Designing a minibinder against a Thermoprotei nucleotidyltransferase domain

The target is a nucleotidyltransferase domain-containing protein from Thermoprotei, possibly just one domain of it. The site combines strand residues with nearby helices and loops, and the binder is an 87-residue miniprotein. All structures and outcomes here come from computed models of the interface, and none is measured.

Target sequence: MARRVEGYGKAFEELTRELCASGLVEEAYLVGSRARGDWTTSSDFDLVVVIADDADPIDVATRVRLMRRESIPLDAVVLRRSELGDPVYAEMMRYAKRVC

Starting binder: MSEEFRRVHVFFSDDGEIIIKREGDRIYLRIIREDGEESKSYDFNNLEELIEVLRKFMEEVPSNLGRDLLEFLIIRLEERLKEREER

Predicted complex (target, then binder):
């Protein structure tokens, strides 16, 4: 019981460290409630992962899932750099915090 | 055609992968979970059907990020439908 959500922050930091060193991504951002500061212990860690336009978002998403440790509640959107300017992402990026 | 769908691939979550991609006039929705994989395609020109499908799919997404993205996409499709109806 005591080990439930207490390790999530550290596991997320370890995941981002591995992700940033992987060569798979150009940028990555924490978004959502954890970026805004209104999160609860049940809140997901939400990532926006930006990759090169010639990379495969499906392949990268699979690789990011495999980096997850401690079964942290991780969600990710993987998009190509040219897609980042799409207005669909504007609101979620408003409070984004760069982690790579 | 909607630019929002031409350029967007959507992936989530710790429980599975969700892929939305457009090829021509078709929207492909692929869901990969531990208990199996489901793949369907829809006519992008049928805005009413696409909105209905995405709303139903949003109820199945276990991710706040995924639900927020789907909601934004649905709102954009609803705006397009409304503009078309007012012509």
């Amino acid at each position: 019981m005591a080990r439930r959500v207490e390790g999530y922050g550290k596991a997320f930091e370890e995941l981002t460290r591995e992700l940033c060193a992987s060569g798979l991504v150009e940028e990555a951002y924490l978004v959502g409630s954890r970026a805004r500061g209104d999160w609860t212990t049940s809140s997901d860690f939400d990532l926006v992962v930006v990759i090169a336009d010639d990379a495969d978002p499906i392949d990268v998403a699979t690789r990011v899932r495999l980096m997850r440790r401690e079964s942290i509640p991780l969600d990710a959107v993987v998009l190509r750099r040219s897609e980042l300017g799409d207005p669909v992402y504007a609101e979620m990026m408003r409070y984004a915090k760069r982690v790579c | 055609m909607s630019e929002e769908f031409r350029r967007v691939h959507v992936f989530f979550s710790d429980d599975g992968e969700i892929i939305i991609k457009r090829e021509g006039d078709r929207i492909y929705l692929r869901i990969i979970r531990e208990d199996g994989e489901e793949s369907k395609s829809y006519d992008f020109n049928n805005l009413e059907e696409l909105i209905e499908v995405l709303r139903k799919f949003m109820e199945e997404v276990p991710s706040n990020l995924g639900r927020d993205l789907l909601e934004f996409l649905i709102i954009r499709l609803e705006e397009r439908l409304k503009e078309r109806e007012e012509r």

At the start, the binder's first strand pairs with the target backbone at A76, its second strand meets the target helix bearing I58, T62 and R65, and its second helix lies across target D75, V88, Y89 and M92. Each design is made from the best so far, the incumbent, and compared with it. Swaps always refer to binder residues.

1. L65F changes a leucine in the second helix that nestles against target D46, D75, A76, V77 and M92. Predicted affinity is lower, and the model cannot place the binder reliably. A rigid aromatic ring probably fits this enclosed spot less well than leucine.

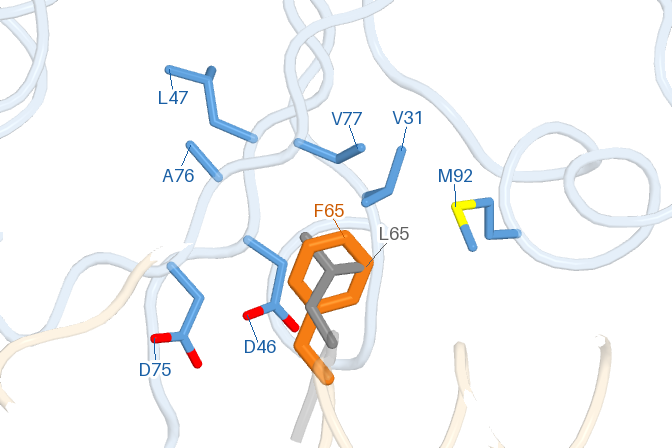
L65F among target D46, D75, V77 and M92, with the old side chain gray, the new one orange and target residues blue. Only one of the repeated predictions is pictured each time, with dashes for its possible hydrogen bonds; only those that persist from model to model count as bonds in the text.

2. E17N+N64Y+R76W alters the second strand and helix. Binder E17 hydrogen-bonds to target T62 and forms a salt bridge with R65, while N64 grazes target D44 and D75, and R76 grazes P87 and V88. The result is a large predicted loss, with no dependable bound arrangement. Either the missing charges or the bulky new rings could be responsible.

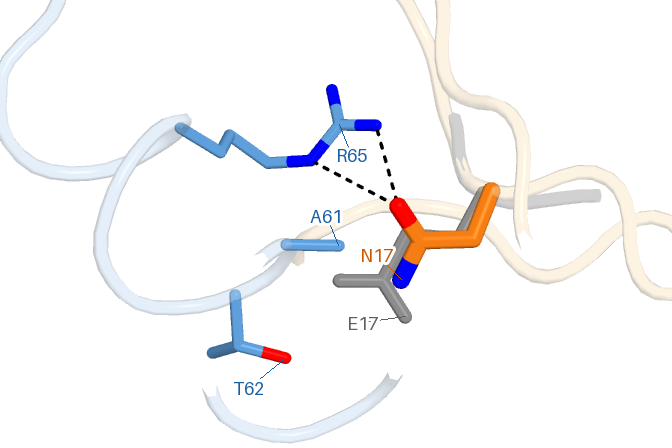
E17N beside target A61, T62 and R65.

3. F11H replaces a first-strand phenylalanine that only brushes target A76 and V77. This is expected to hurt, and the docking becomes uncertain. Such light contact explains little, though a more polar ring may be less suited to this part of the strand.

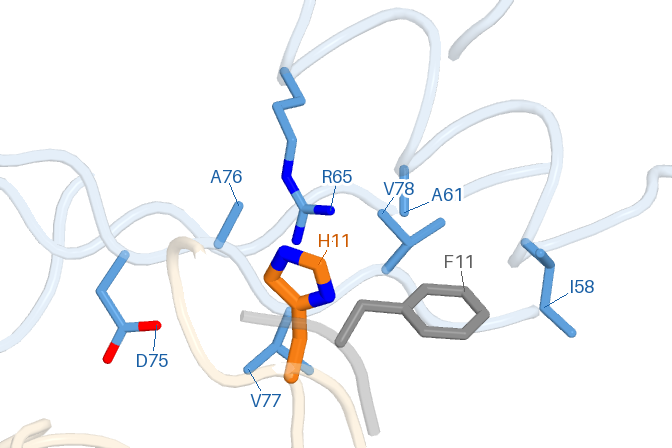
F11H near target D75, A76 and V77.

4. E4Q+F11V+L65E changes binder E4, a loop residue resting on target V88, along with F11 beside target A76 and V77 and the enclosed L65. Predicted affinity drops, and no trustworthy placement emerges. L65E is a reasonable suspect because it brings a negative charge toward target D46 and D75, but it is not tested alone.

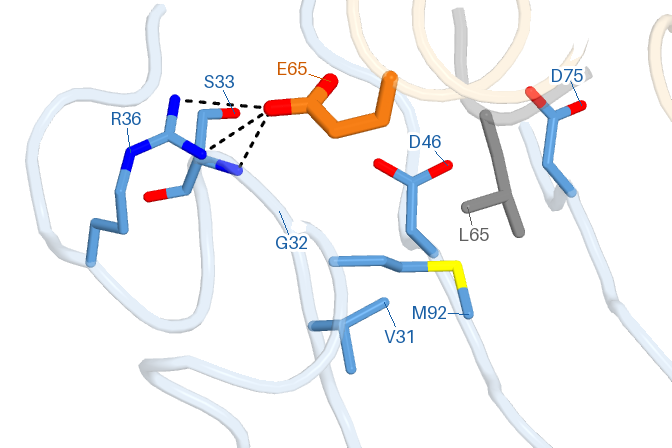
L65E near target R36, D46, D75 and M92.

5. E17G+R76Y removes the binder glutamate that engages target T62 and R65, and replaces the arginine skimming target P87 and V88. It comes out as a predicted loss, with the binder's position unresolved. Glycine cannot form the salt bridge and tends to destabilize strands, although the tyrosine may contribute too.

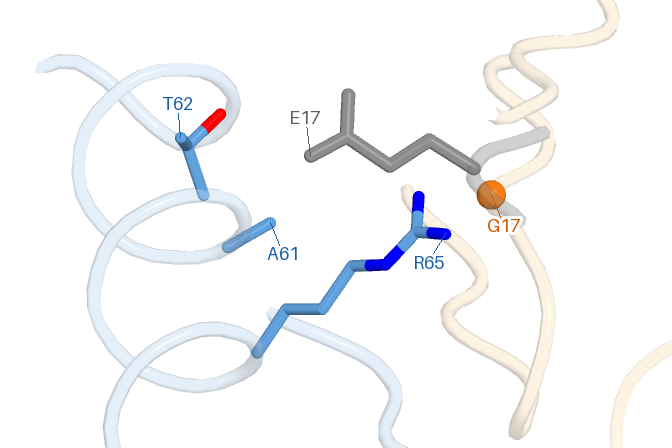
E17G beside target A61, T62 and R65.

6. F12L+D14P+L73V touches both the strand and the helix. Binder F12 lies against target A76 and shares a backbone hydrogen bond with it, D14 pairs with target R68, and L73 leans on target V88. Together these swaps are expected to hurt, and the modelled complex is unreliable. Proline loses both the charge and the backbone NH, which could disturb the end of the strand.

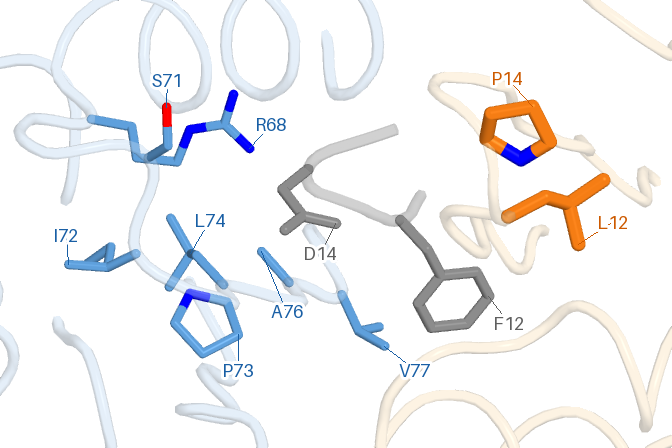
F12L and D14P laid onto the earlier design's pose, near target R68, P73, L74 and A76.

7. F72G removes a ring from the second helix that rests against target E91. Predicted affinity is higher, so this becomes the incumbent. The glycine only grazes target V88, and binder F11 now settles against target D75. Meanwhile binder E17 loses its hydrogen bond to target T62, and binder S63 and L69 ease away from target D75 and V88, respectively. Glycine offers almost no contact itself, so the ring may have been obstructing a better overall fit.

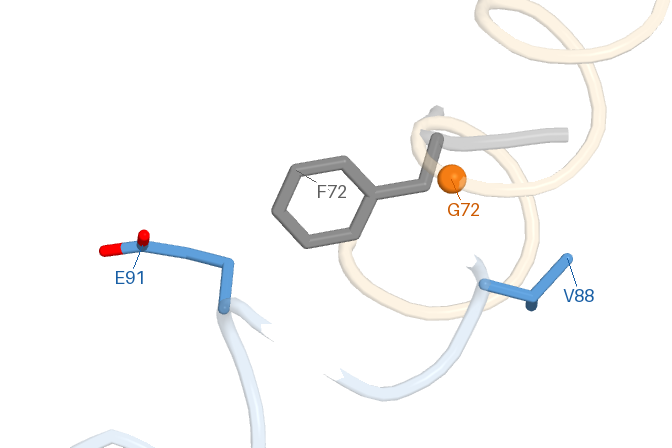
F72G near target V88 and E91.

8. F12V shrinks a side chain that, in the new incumbent, spreads over target A61, V64, R65, L74 and A76. The swap gives a predicted loss. Valine keeps the backbone bond to target A76 and still reaches A61 and R65, but covers less of the patch. Binder H9, F11 and L65 also lose packing, and the polar contacts gained by E17 and N64 apparently do not compensate.

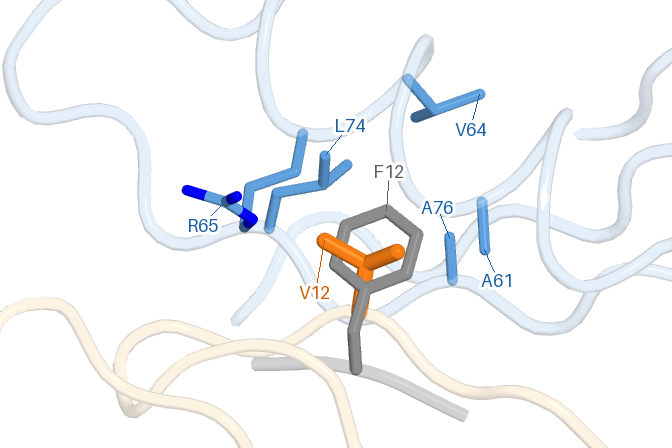
F12V against target A61, V64, R65, L74 and A76.

9. R6K+H9Y+F12V combines that same valine swap with changes to binder R6, a loop residue without steady target contact, and H9, which touches and hydrogen-bonds to target Y89. This time there is a predicted gain, and all three swaps carry forward. Binder Y9 hydrogen-bonds to target D86 and lies against V88 and Y89, while V12 contacts target A61, R65 and A76. Binder R76 gains a salt bridge to target D86, and L69 reaches target M92. Since F12V alone is unfavorable, the other two swaps make the difference. K6 makes no steady contact, so the longer tyrosine is the likelier cause, though it is not isolated.

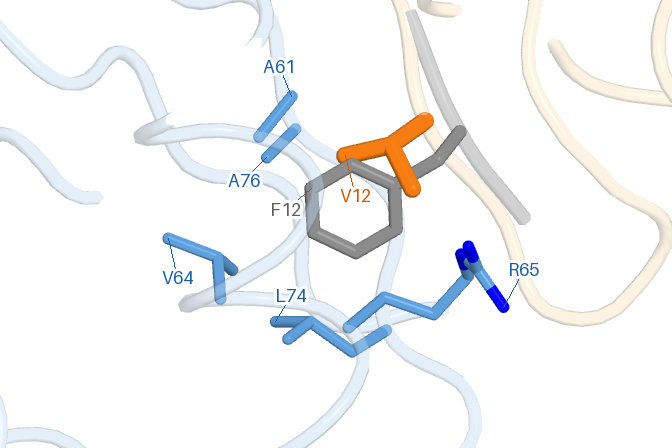
F12V with target A61, V64, R65, L74 and A76 around it.

10. V8F+F11V+I19W redistributes bulk across the binder's strands. V8 contacts target P57 and I58, F11 contacts target D75, and I19 contacts target I58. Predicted affinity is much lower. F8 retains only target P57, W19 stays on I58, and V11 merely brushes A76 and V77. Binder R7 loses its salt bridges to target E83 and D86, and binder D14 ends up near the like-charged target D44. The larger rings may be shifting the sheet out of position.

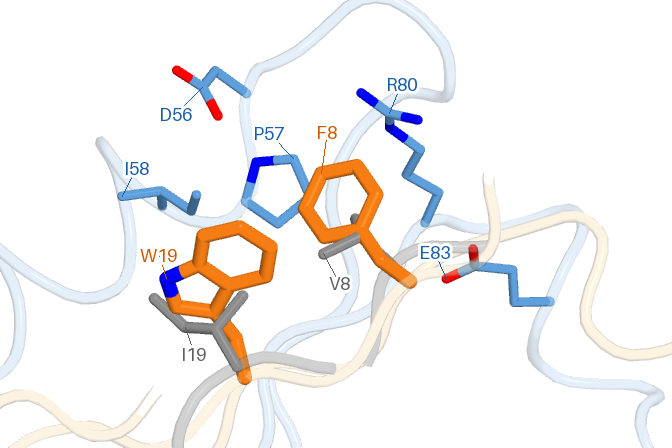
V8F and I19W near target P57, I58 and E83.

11. L65E+R76M replaces the leucine lodged among target D46, D75, V77 and M92, plus the arginine that now pairs with target D86 and touches P87. The pair is expected to hurt badly, and the model finds no convincing way to dock it. Plausibly it pays twice, putting an acid beside acids and removing a favorable charge pair.

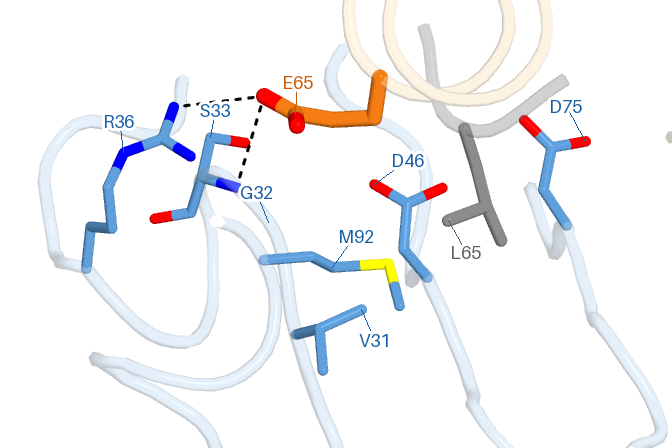
L65E surrounded by target V31, D46, D75 and M92.

12. R76H changes only that arginine, with its contacts to target D86 and P87. A large predicted loss follows. Histidine makes no steady target contact, and binder Y9 also loses its hold on target D86 and V88. Shorter and mostly neutral, histidine probably cannot replace arginine's reach and charge, which may help seat this whole corner.

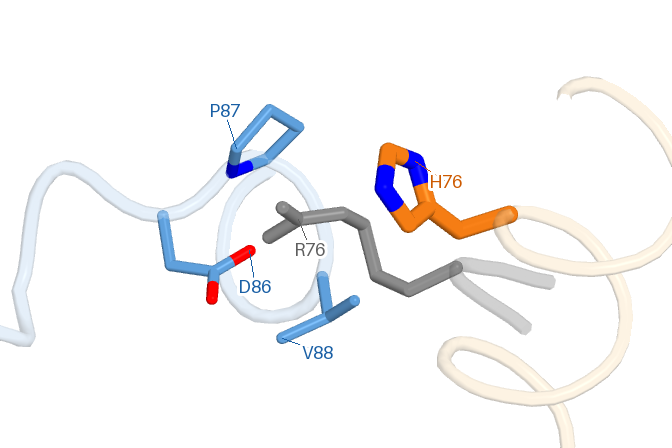
R76H near target D86, P87 and V88.

13. R7Q+V12A+L73N alters binder R7, which forms salt bridges with target E83 and D86, V12, which sits on target A61, R65 and A76, and L73, which covers target V88. Predicted affinity falls sharply. Q7 just grazes target E83, A12 loses the backbone bond to A76, and N73 has no steady partner. Binder Y9 again lets go of target D86 and V88. Losing charge pairing and nonpolar cover together probably loosens the interface.

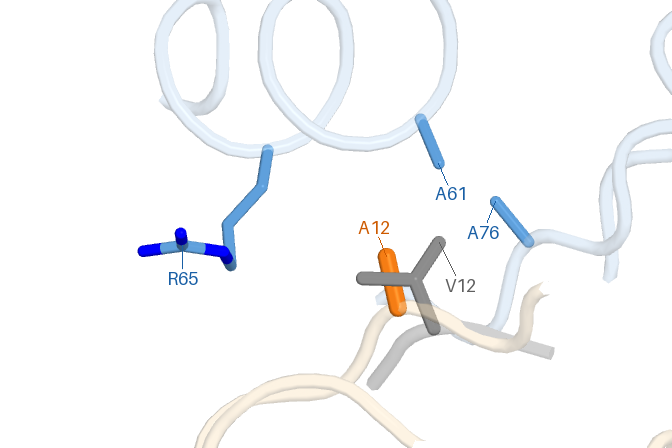
V12A beside target A61, R65 and A76.

14. V10Y+D14Y+D68I changes binder V10, which touches target P57 and I58 and pairs with the V78 backbone, D14, the partner of target R68, and D68, which lies against target M92. The outcome is a large predicted loss. Y10 keeps its side-chain contacts but loses the backbone bond. Y14 trades the salt bridge for contact with target P73 and a backbone bond to L74, while I68 stays on M92. Binder R7 and Y9 both lose their polar links to target D86, suggesting that the strand has shifted.

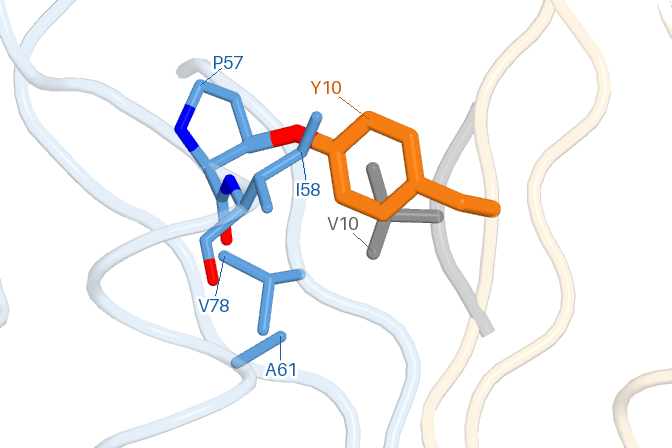
V10Y near target P57, I58, A61 and V78.

15. V12A+D14E shortens the valine on target A61, R65 and A76 and lengthens the acid paired with target R68. Predicted affinity is lower. A12 keeps the backbone bond to target A76 but rests only on A61. E14 forms backbone-mediated hydrogen bonds with target R68 and L74, yet the salt bridge is gone. Alanine may be too small here, and keeping a charge evidently does not guarantee keeping its pairing.

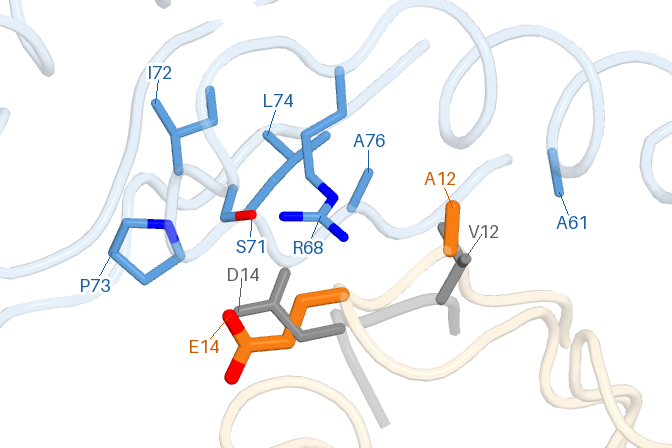
V12A and D14E near target A61, R68, L74 and A76.

16. L69F+L73F enlarges two leucines on the second helix, the first against target Y89 and M92 and the second against V88. This is expected to hurt considerably. F69 contacts target V77, L79 and Y89 but leaves M92, while F73 only skims Y89. Binder Y9 loses target D86 and V88. The rings likely force the helix into a position that suits its neighbors less well.

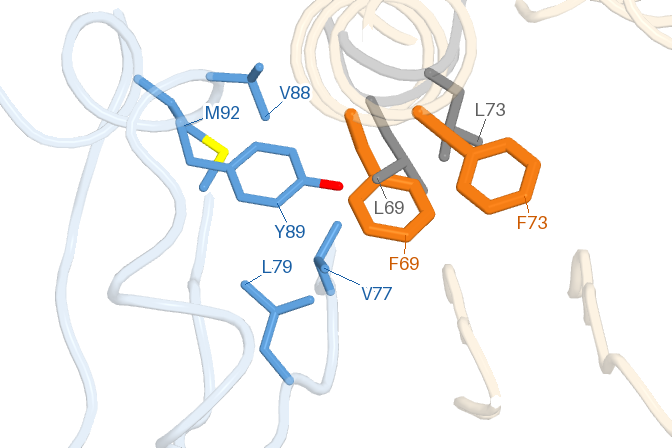
L69F and L73F among target V77, L79, V88, Y89 and M92.

17. G16I+S39V changes a loop glycine and a serine in the binder's fourth strand, neither in steady contact with the target. The pair brings a predicted gain and becomes the incumbent. The new residues also stay clear of the target, while binder F11 adds contact with target V77 and binder R7 loses its packing against target D86. These small shifts do not explain the result. The swaps might firm up the binder's own sheet, since both new residues favor strands.

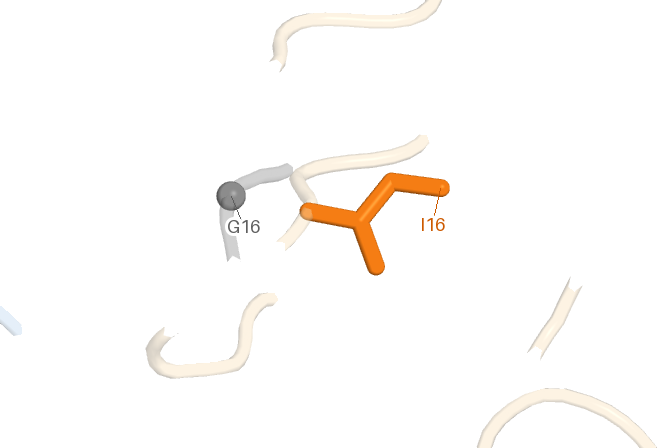
G16I, with no target residue close enough to be drawn.

18. D14E+L65I+L69Q changes the aspartate paired with target R68, the leucine beside target D75, V77 and M92, and the leucine on target Y89 and M92. Predicted affinity is far lower, and the binding arrangement is uncertain. Isoleucine branches closer to the backbone and glutamine is polar, so either could spoil the helix's fit, while the longer acid may again miss its salt bridge.

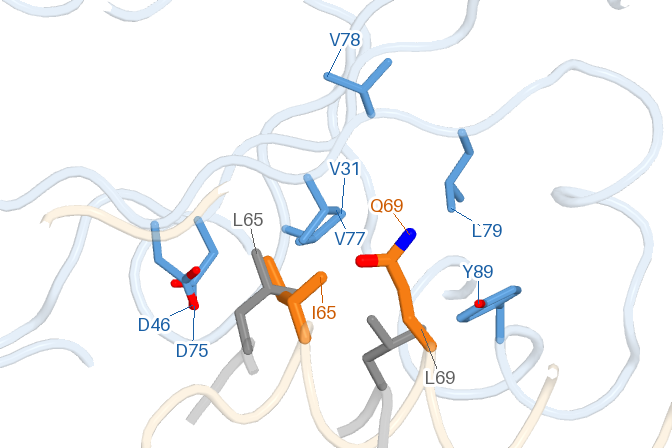
L65I and L69Q near target D46, D75, V77 and Y89.

The best overall is design 17, which carries R6K+H9Y+F12V+G16I+S39V+F72G. Its predicted affinity is much higher than that of the starting binder, and its interface is modelled with confidence.

Final binder: MSEEFKRVYVFVSDDIEIIIKREGDRIYLRIIREDGEEVKSYDFNNLEELIEVLRKFMEEVPSNLGRDLLEGLIIRLEERLKEREER

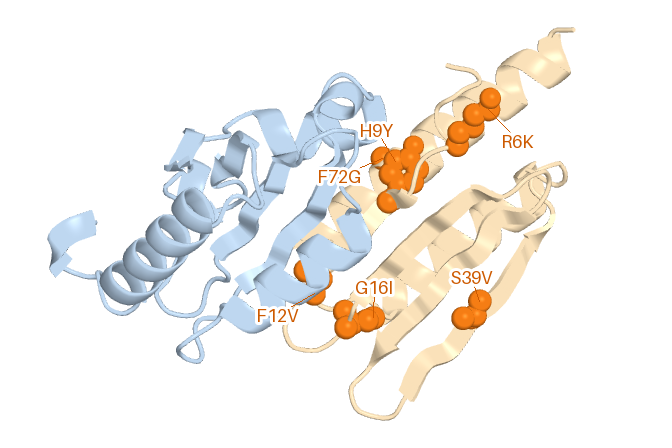
The final complex, with the target pale blue, the binder pale orange and side chains that differ from the start as orange spheres.

The predictions favor a binder strand that pairs with the target backbone, through binder V10 to target V78 and binder V12 to target A76. Compact nonpolar side chains at binder positions 8, 10 and 19 cover target P57 and I58, and binder F11 lies over target D75 and V77. Valine at 12 serves in the company of K6 and Y9, with the tyrosine linking target D86, V88 and Y89.

On the helix, the models prefer leucines at binder positions 65, 69 and 73, covering target V77, V88, Y89 and M92, and glycine over phenylalanine at 72. Around this core, binder D14 pairs with target R68 and binder S63 hydrogen-bonds to target D75. Arginine at binder position 76 is strongly favored over histidine, although in the final model it rests on target V88 and its salt bridge is not evident.

The predictions argue against aromatic rings in place of the helix leucines, extra bulk facing target P57 and I58, an acid near target D46 and D75, and alanine at binder position 12. Most of those warnings come from combined swaps, so they apply more firmly to the combinations than to any single residue.